The target is the flagellar protein FliT from Candidatus Accumulibacter.

Target sequence: MSSLLPDLEKLLAISEAMLSAAGVADWEALASHEAERRAVAEQLPDLLNSGLSATAQERARILIEACLRCDARIHPLVLARQNELRVVLREARPGA

Starting minibinder sequence: SAAAEAAKAEAAVEKEIKEVEAEYDEVKEEYDEDEDDEDLKEELESLRIERSNLVLKLLLIRLNATRWAEELAELYAELPEEDREEFDKKYGDN

Structure prediction before any mutation:
Amino acid sequence: MSSLLPDLEKLLAISEAMLSAAGVADWEALASHEAERRAVAEQLPDLLNSGLSATAQERARILIEACLRCDARIHPLVLARQNELRVVLREARPGA
Amino acid sequence: SAAAEAAKAEAAVEKEIKEVEAEYDEVKEEYDEDEDDEDLKEELESLRIERSNLVLKLLLIRLNATRWAEELAELYAELPEEDREEFDKKYGDN
């Protein structure tokens, strides 16, 4: 049985790698890291159903919130790239 | 779709959180009228722990819902080939 806290520490490491990749516009690396993070995170919600000590809950919250803070920094970088693509896509459409 | 399924999962957990919060508020009003009631005190603590676990579950679902790389790849693939060449030129080095 995998341990929740080590997997959450791994999620944070991957989230930091995602932010680094987005920061240098390495979208292929972002895709690889995003897939890896999804694979690690897939079964973690079920592990929470077995209950956690108060100490483990607090540590888990700190780790997950750190991951989400990385996401908050990644999000505008991805949006800017998406908007660049949408502008080109909109200009390519006939009758626009 | 994966995005639609993630939003559904988030909404279900958000609903559970609101239900626990409502139950906490009801028990809290009762406890405030009889602060010596150890059963009510234990129920409040149990509801607080339950809410905390649901919040952790919600945060993990949100974290796993991102599809940034897939969305970028889909937008790029929608471009006609000649427009992809123009896009790559615009954002390449001088």

All structures and binding outcomes described here are computational predictions, and none has been measured.

## Variant 1

How does the starting design fare with N53L/L79W, which mutates its second helix and the loop after its third?

Prediction: The variant ranks lower, so the start remains the incumbent. Originally, binder Asn53 hydrogen-bonds to target Gln57, and binder Leu79 rests against target Val88 and Leu89. The variant docks differently, with Leu53 beside target Gln82, Leu85 and Arg86 and with Trp79 lacking a steady partner. Either mutation could be responsible.

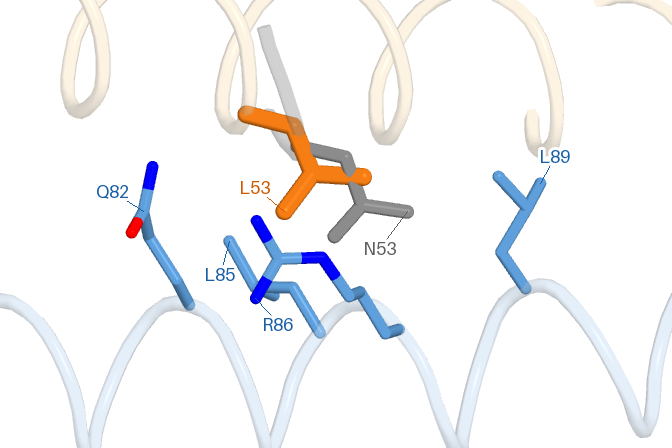
N53L near target Gln82, Leu85 and Arg86, with the old binder laid onto the new pose, the old side chain gray, the new one orange and target residues blue. Dashes in these pictures mark polar contacts in a single prediction; some don't hold up in repeat predictions, and the text doesn't count them.

## Variant 2

What does N64V/F87W do in binder helices 2 and 4?

Prediction: The rank is about the same, and neither mutation is kept. Binder Asn64 only grazes target Arg38 and Ala41, whereas valine settles against Ala41. Tryptophan at 87 meets the same target residues as phenylalanine: Arg81, Glu84, Leu85 and Val88. The larger ring finds no new partner, and binder Tyr76 and Tyr91 lose their contacts with that patch.

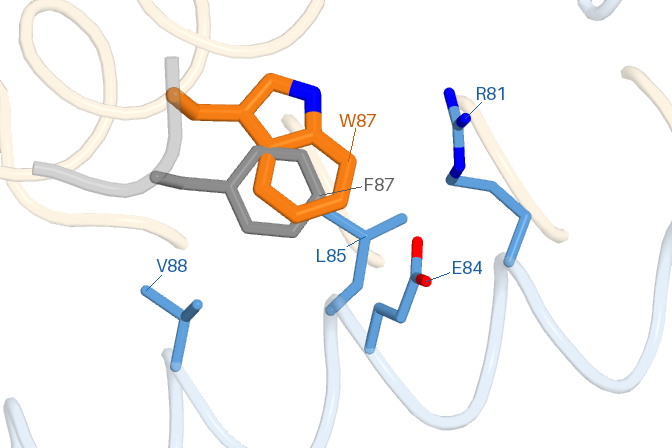
F87W beside target Arg81, Glu84, Leu85 and Val88.

## Variant 3

Where does L79V/D93N, a pair of binder loop mutations, place the design?

Prediction: It ranks higher and becomes the incumbent. Valine at 79 preserves leucine's contacts with target Val88 and Leu89. Near the binder's C-terminus, Asp93 has no steady partner, but Asn93 hydrogen-bonds to target Arg81. That bond is a plausible source of the gain, although neither mutation is tested alone.

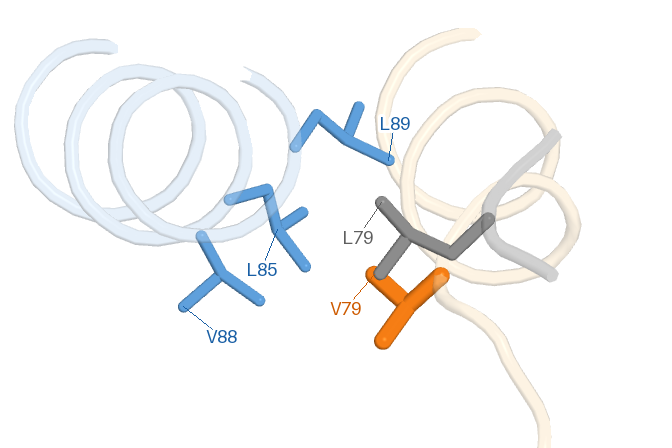
L79V with target Leu85, Val88 and Leu89.

## Variant 4

What follows from R67L/W68T, where a binder loop enters helix 3?

Prediction: The ranking hardly moves, and the incumbent stays. Leucine removes the positive charge that binder Arg67 holds near target Arg38, and it touches target His75. Threonine gives up the broad contact of binder Trp68 with target Met18, Asp71, Ile74, His75 and Val78, and the pose shifts. Relief of repulsion may offset the lost packing, or the tryptophan may matter less than its contacts suggest.

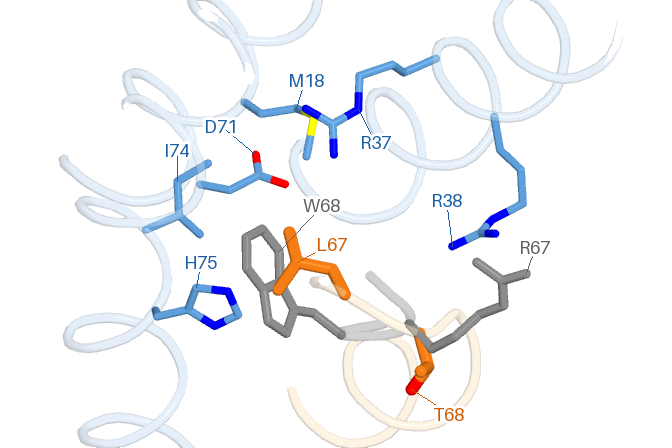
R67L/W68T near target Met18, Arg38 and His75, with the old binder laid onto the new pose.

## Variant 5

What happens when N53L is made alone in binder helix 2?

Prediction: This variant ranks far lower and is dropped. Leucine cannot replace the side-chain hydrogen bond from binder Asn53 to target Gln57, and no reliable docking arrangement emerges. Together with the altered pose of variant 1, this suggests that the small polar side chain helps locate the helix on the target.

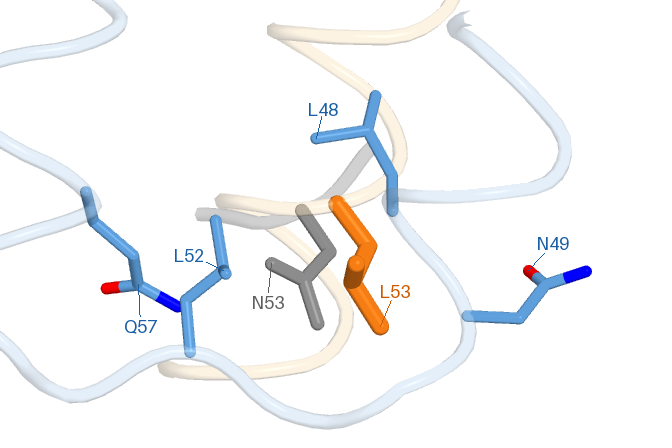
N53L near target Leu48, Leu52 and Gln57, with the variant laid onto the earlier design's pose.

## Variant 6

How does L56P/L72Q, replacing leucines in binder helices 2 and 3, compare with the incumbent?

Prediction: The two rank about level, so the leucines stay. Binder Leu56 touches target Leu48, Gln57, Ala60 and Arg61, of which proline retains only Leu48. Glutamine at 72 keeps target Val78 and Arg81 but loses Trp27 and Gln82. New contacts from binder Val55 and Leu59 may compensate, though it is unclear why proline, which usually disturbs a helix, is tolerated here.

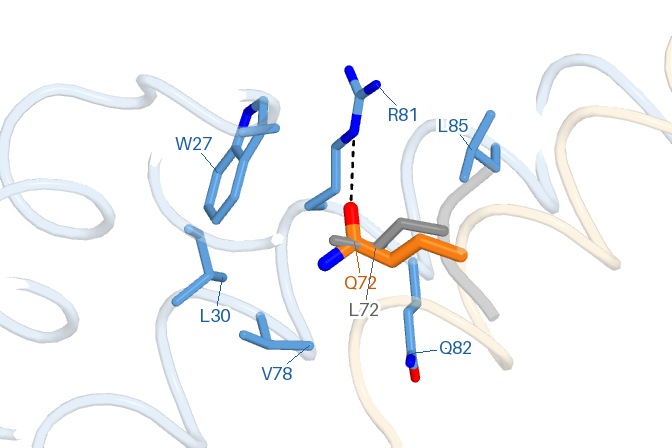
L72Q among target Trp27, Val78, Arg81 and Gln82.

## Variant 7

What is the effect of L60S/A69L, which shrinks a side chain in binder helix 2 and enlarges one in helix 3?

Prediction: The pair ranks lower and is not kept. Serine at 60 loses leucine's nonpolar contact with target Leu44 and Pro45. Binder Ala69 sits against target Ala31 and hydrogen-bonds through its backbone to target Glu34, while leucine leans on target Leu30 and Glu34 without that bond. The backbone of binder Trp68 also lets go of Glu34. Lost packing at 60 and crowding at 69 are both reasonable explanations.

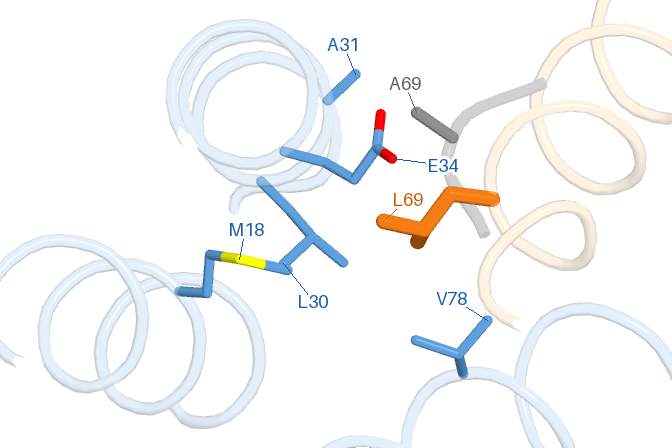
A69L beside target Leu30, Ala31 and Glu34.

## Variant 8

Does T66V, in the loop between binder helices 2 and 3, change the ranking?

Prediction: It makes little difference, and threonine is retained. Binder Thr66 hydrogen-bonds to target Arg37 in the incumbent. Valine has a similar shape without the hydroxyl, and it makes a backbone hydrogen bond to target Arg38. The hydroxyl therefore seems dispensable in this setting.

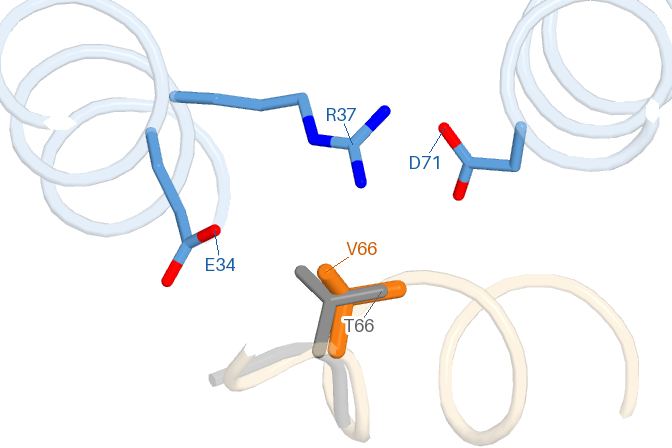
T66V with target Glu34, Arg37 and Asp71.

## Variant 9

How does the design respond to S52G/L60Y, both in binder helix 2?

Prediction: It ranks higher, and both mutations are carried forward. Glycine gives up the hydrogen bond from binder Ser52 to target Gln57. At 60, leucine's packing against target Leu44 and Pro45 gives way to hydrogen bonding between tyrosine and their backbone. Binder Tyr91 also gains contacts with target Arg81 and Val88. Tyrosine may suit position 60 because it offers both a nonpolar ring and a hydroxyl for exposed backbone, but the gain belongs to the pair.

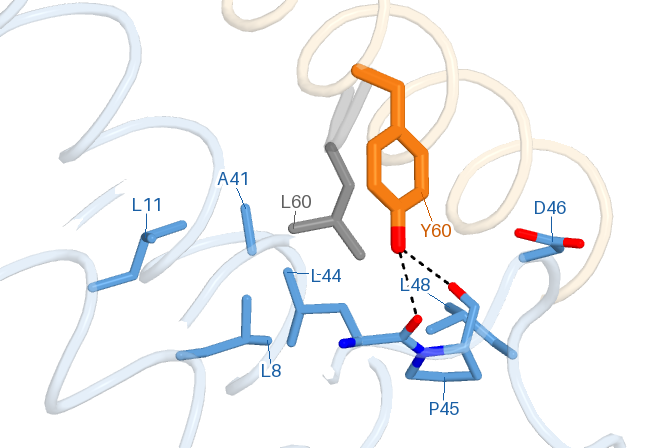
L60Y near target Ala41, Leu44, Pro45 and Leu48.

## Variant 10

What comes of R51E/L56P, a charge reversal and a proline in binder helix 2?

Prediction: The result ranks lower, leaving the incumbent in place. Binder Arg51 forms a salt bridge with target Glu65 while lying near the like-charged target Arg61, and glutamate pairs with Arg61 instead. Proline at 56 keeps leucine's contact with target Ile64 but loses Leu48. Since variant 6 tolerates L56P, the decline may reflect the exchanged salt bridge or a cost of proline that depends on its surroundings.

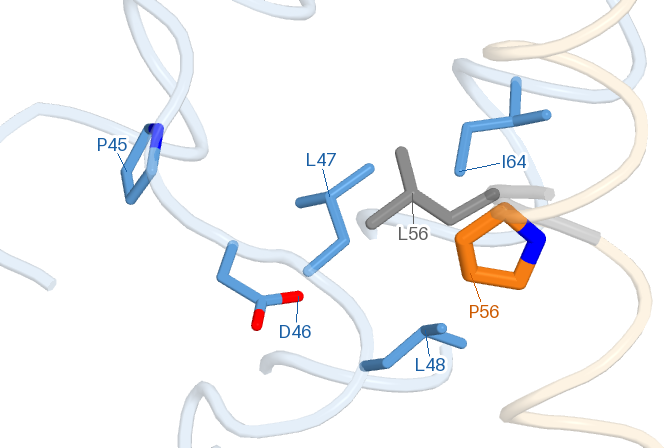
L56P beside target Pro45, Leu48 and Ile64.

## Variant 11

Where does E45F/G52S, in binder helix 2, stand against the incumbent?

Prediction: It roughly ties and is not adopted. Phenylalanine trades the hydrogen bond between binder Glu45 and target Gln57 for contact with target Ala54. Serine at 52 regains its bond to Gln57, where glycine only brushes target Leu48. The tie hints that Tyr60 matters more than Gly52 in variant 9, although E45F clouds the comparison.

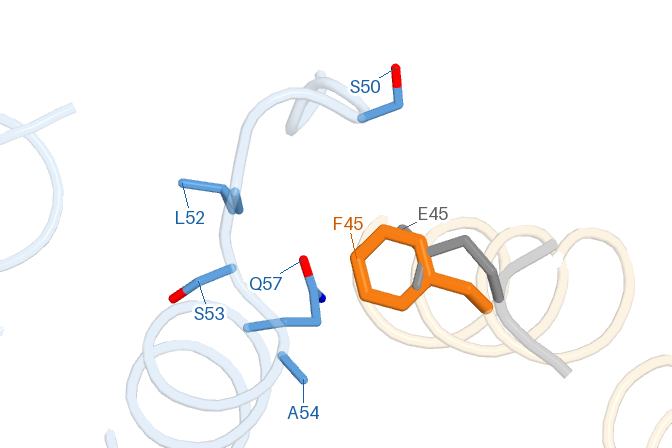
E45F near target Ser53, Ala54 and Gln57.

## Variant 12

What does L59I, an exchange of isomers in binder helix 2, do to the rank?

Prediction: Isoleucine ranks lower, so leucine stays. Both touch target Ile64, and isoleucine also reaches target Leu68. Elsewhere, binder Arg62 loses Leu68, and binder Tyr91 loses its contacts with target Arg81 and Val88. Branching next to the backbone may fit this helix less well, but the local contacts alone do not explain the drop.

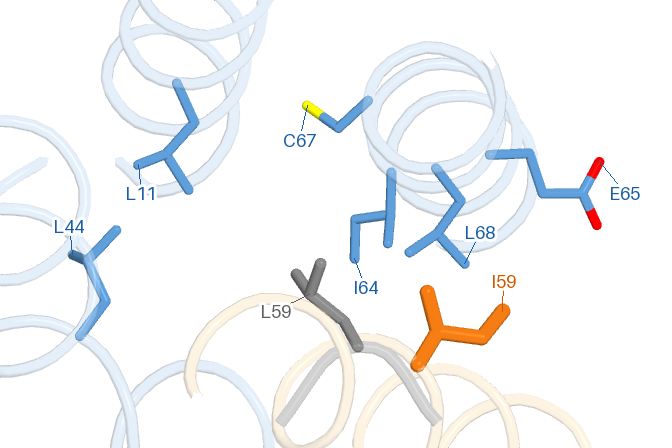
L59I among target Ile64, Glu65, Cys67 and Leu68.

## Variant 13

How does W68K fare at the start of binder helix 3?

Prediction: Its rank is essentially unchanged, and the incumbent keeps tryptophan. Lysine preserves the backbone hydrogen bond to target Glu34 and the contacts with target His75 and Val78, while giving up Met18, Asp71 and Ile74. Binder Thr66 and Ala69 pick up contacts nearby. As in variant 4, the large ring appears replaceable, perhaps because its neighbors adjust.

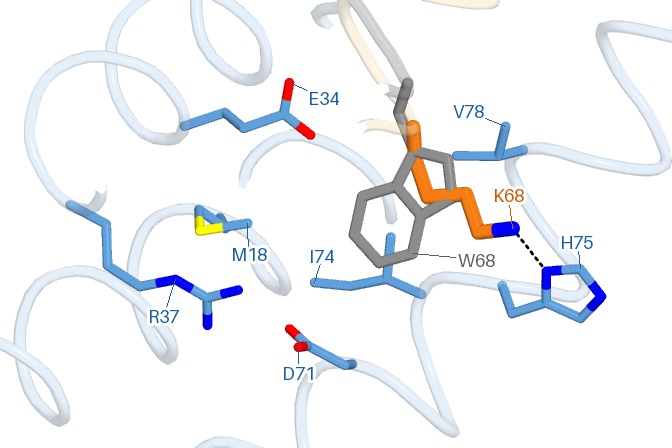
W68K with target Met18, Glu34, His75 and Val78.

## Variant 14

What is the outcome of I49H in binder helix 2?

Prediction: Histidine ranks higher, making this variant the incumbent. Binder Ile49 simply rests against target Ser50. His49 hydrogen-bonds to the backbone of target Leu52, in a loop, and lies against target Gln57, with which it also makes a backbone hydrogen bond. A ring that can donate or accept hydrogen bonds probably suits this polar edge better than a hydrocarbon does.

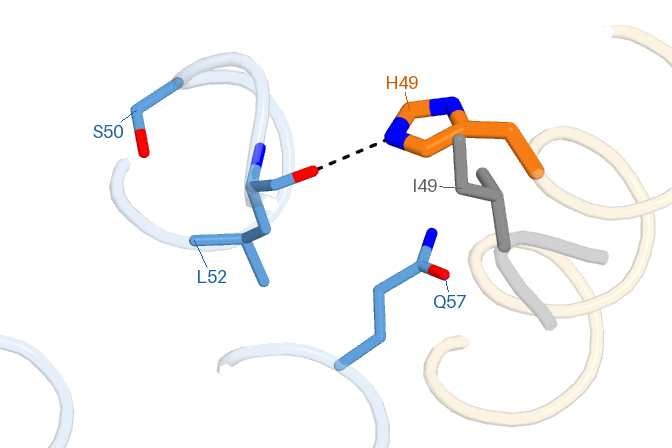
I49H beside target Ser50, Leu52 and Gln57.

## Variant 15

What happens with R67M/A69R, at the entrance to binder helix 3?

Prediction: The design ranks far lower, and both mutations are discarded. Binder Arg67 scarcely reaches target Glu34, while methionine lies against target Arg38. Arginine at 69 loses alanine's close fit with target Ala31 and its backbone bond to Glu34. Hydrogen bonds from binder Thr66 and Glu71 disappear too. Along with variant 7, this suggests little room at 69, though neither variant isolates that position.

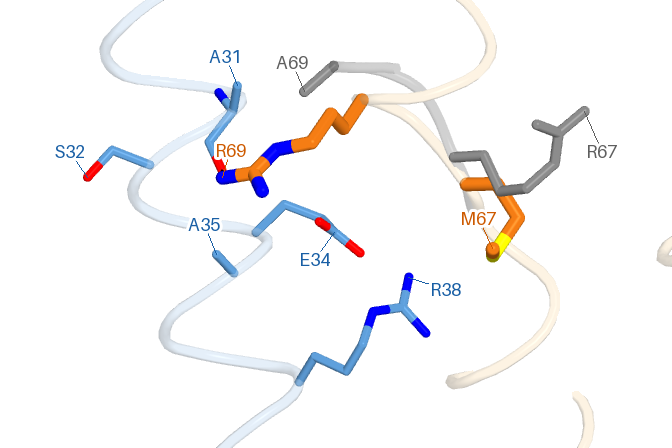
R67M/A69R near target Ala31, Glu34, Ala35 and Arg38.

## Variant 16

How does L56W, which enlarges a side chain in binder helix 2, compare?

Prediction: It ranks far lower, and Leu56 is retained. Leucine fits among target Leu48, Gln57, Ala60 and Arg61. Tryptophan reaches a wider patch, including target Leu4, Leu8, Leu44 and Ile64, and hydrogen-bonds to the backbone of target Asp46. Meanwhile, binder His49 loses its hold on target Leu52 and Gln57. The bulky ring apparently gains its own contacts at the expense of those farther along the helix.

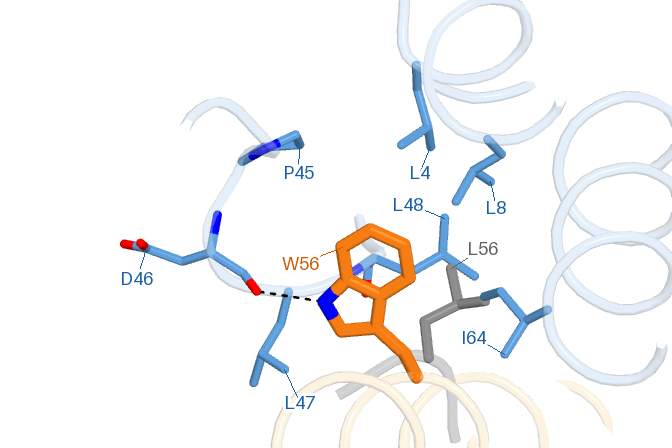
L56W among target Leu4, Leu8, Asp46, Leu48 and Ile64.

## Variant 17

What does G52P do within binder helix 2?

Prediction: Proline ranks far lower, and glycine stays. Either residue only skims target Gln57, so direct contact explains little. However, binder His49 loses its bond to target Leu52, binder Val55 leaves target Arg61, and binder Thr66 loses its bond to target Glu34. Proline lacks the amide hydrogen that a helix uses and may distort this stretch.

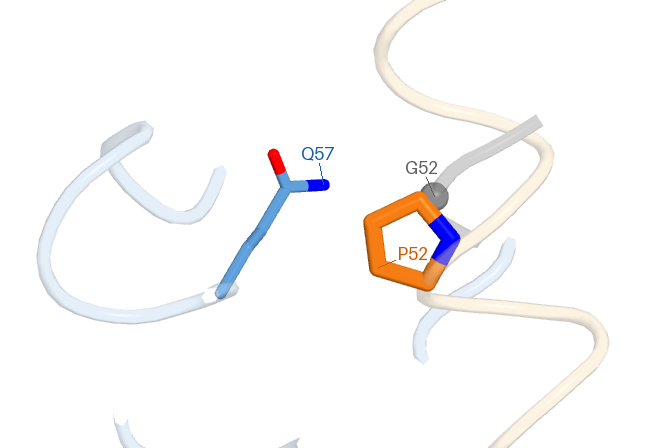
G52P next to target Gln57.

## Variant 18

Where does L56V/R62L, both in binder helix 2, rank?

Prediction: It comes out lower than the incumbent and is set aside. Of leucine's partners at 56, valine keeps only target Leu48. Leucine at 62 retains arginine's contact with target Leu68 and adds Leu11, Arg37 and Cys67. The pose shifts, detaching binder His49 and bringing binder Glu14 and Glu21 near target Glu65 and Glu58, respectively. Those losses and like charges may outweigh the added packing.

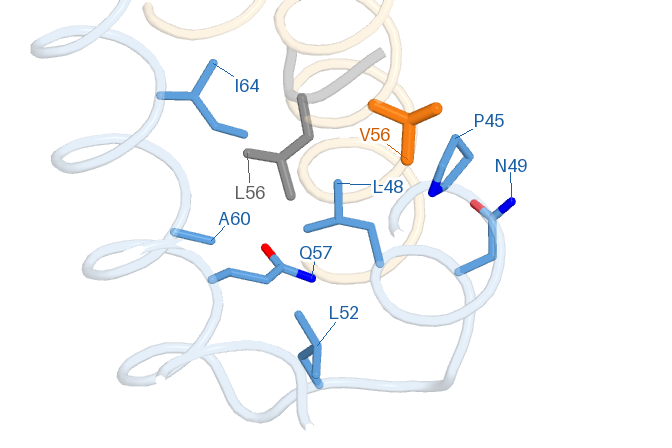
L56V near target Leu48, Gln57, Ala60 and Ile64.

## What the target wants

The best design overall is variant 14, which carries I49H/S52G/L60Y/L79V/D93N. It ranks far higher than the start, and its interface is predicted with confidence.

Final sequence: SAAAEAAKAEAAVEKEIKEVEAEYDEVKEEYDEDEDDEDLKEELESLRHERGNLVLKLLYIRLNATRWAEELAELYAEVPEEDREEFDKKYGNN

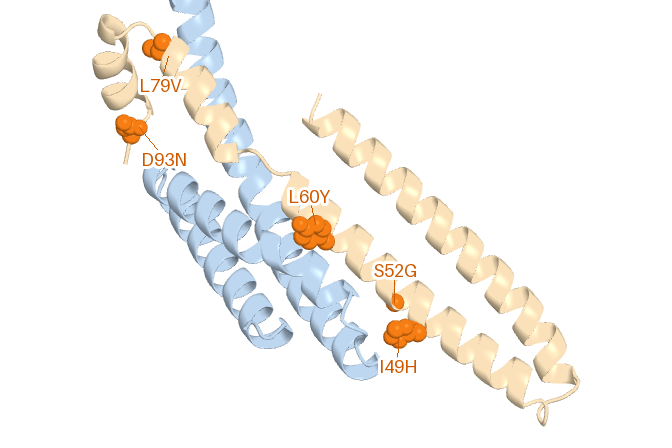
The whole final complex, with the target pale blue, the binder pale orange and side chains that differ from the start as orange spheres.

The predictions favor hydrogen-bonding side chains where binder helix 2 meets target Leu52 and Gln57. Histidine at 49 and asparagine at 53 are each supported by a single mutation. Farther along, they favor leucine at 56 and 59 against the target surface formed by Leu48, Ala60, Arg61 and Ile64. Tyrosine at 60, beside target Leu44 and Pro45, is favored as part of a pair.

In binder helix 3, a small alanine at 69 appears to suit the close approach to target Ala31 and Glu34. Binder Leu72, Leu75, Val79 and Phe87 provide nonpolar cover for the target helix from Val78 to Leu89, and binder Asn93 adds a hydrogen bond to target Arg81, though their separate contributions are untested. Binder positions 66 and 68 tolerate the substitutions tried despite their contacts.

The predictions argue against proline at binder position 52, leucine at 53, tryptophan at 56, isoleucine at 59 and, less certainly, bulky residues at 69. They favor preserving the polar contacts around target Gln57 over adding hydrophobic contact that displaces them.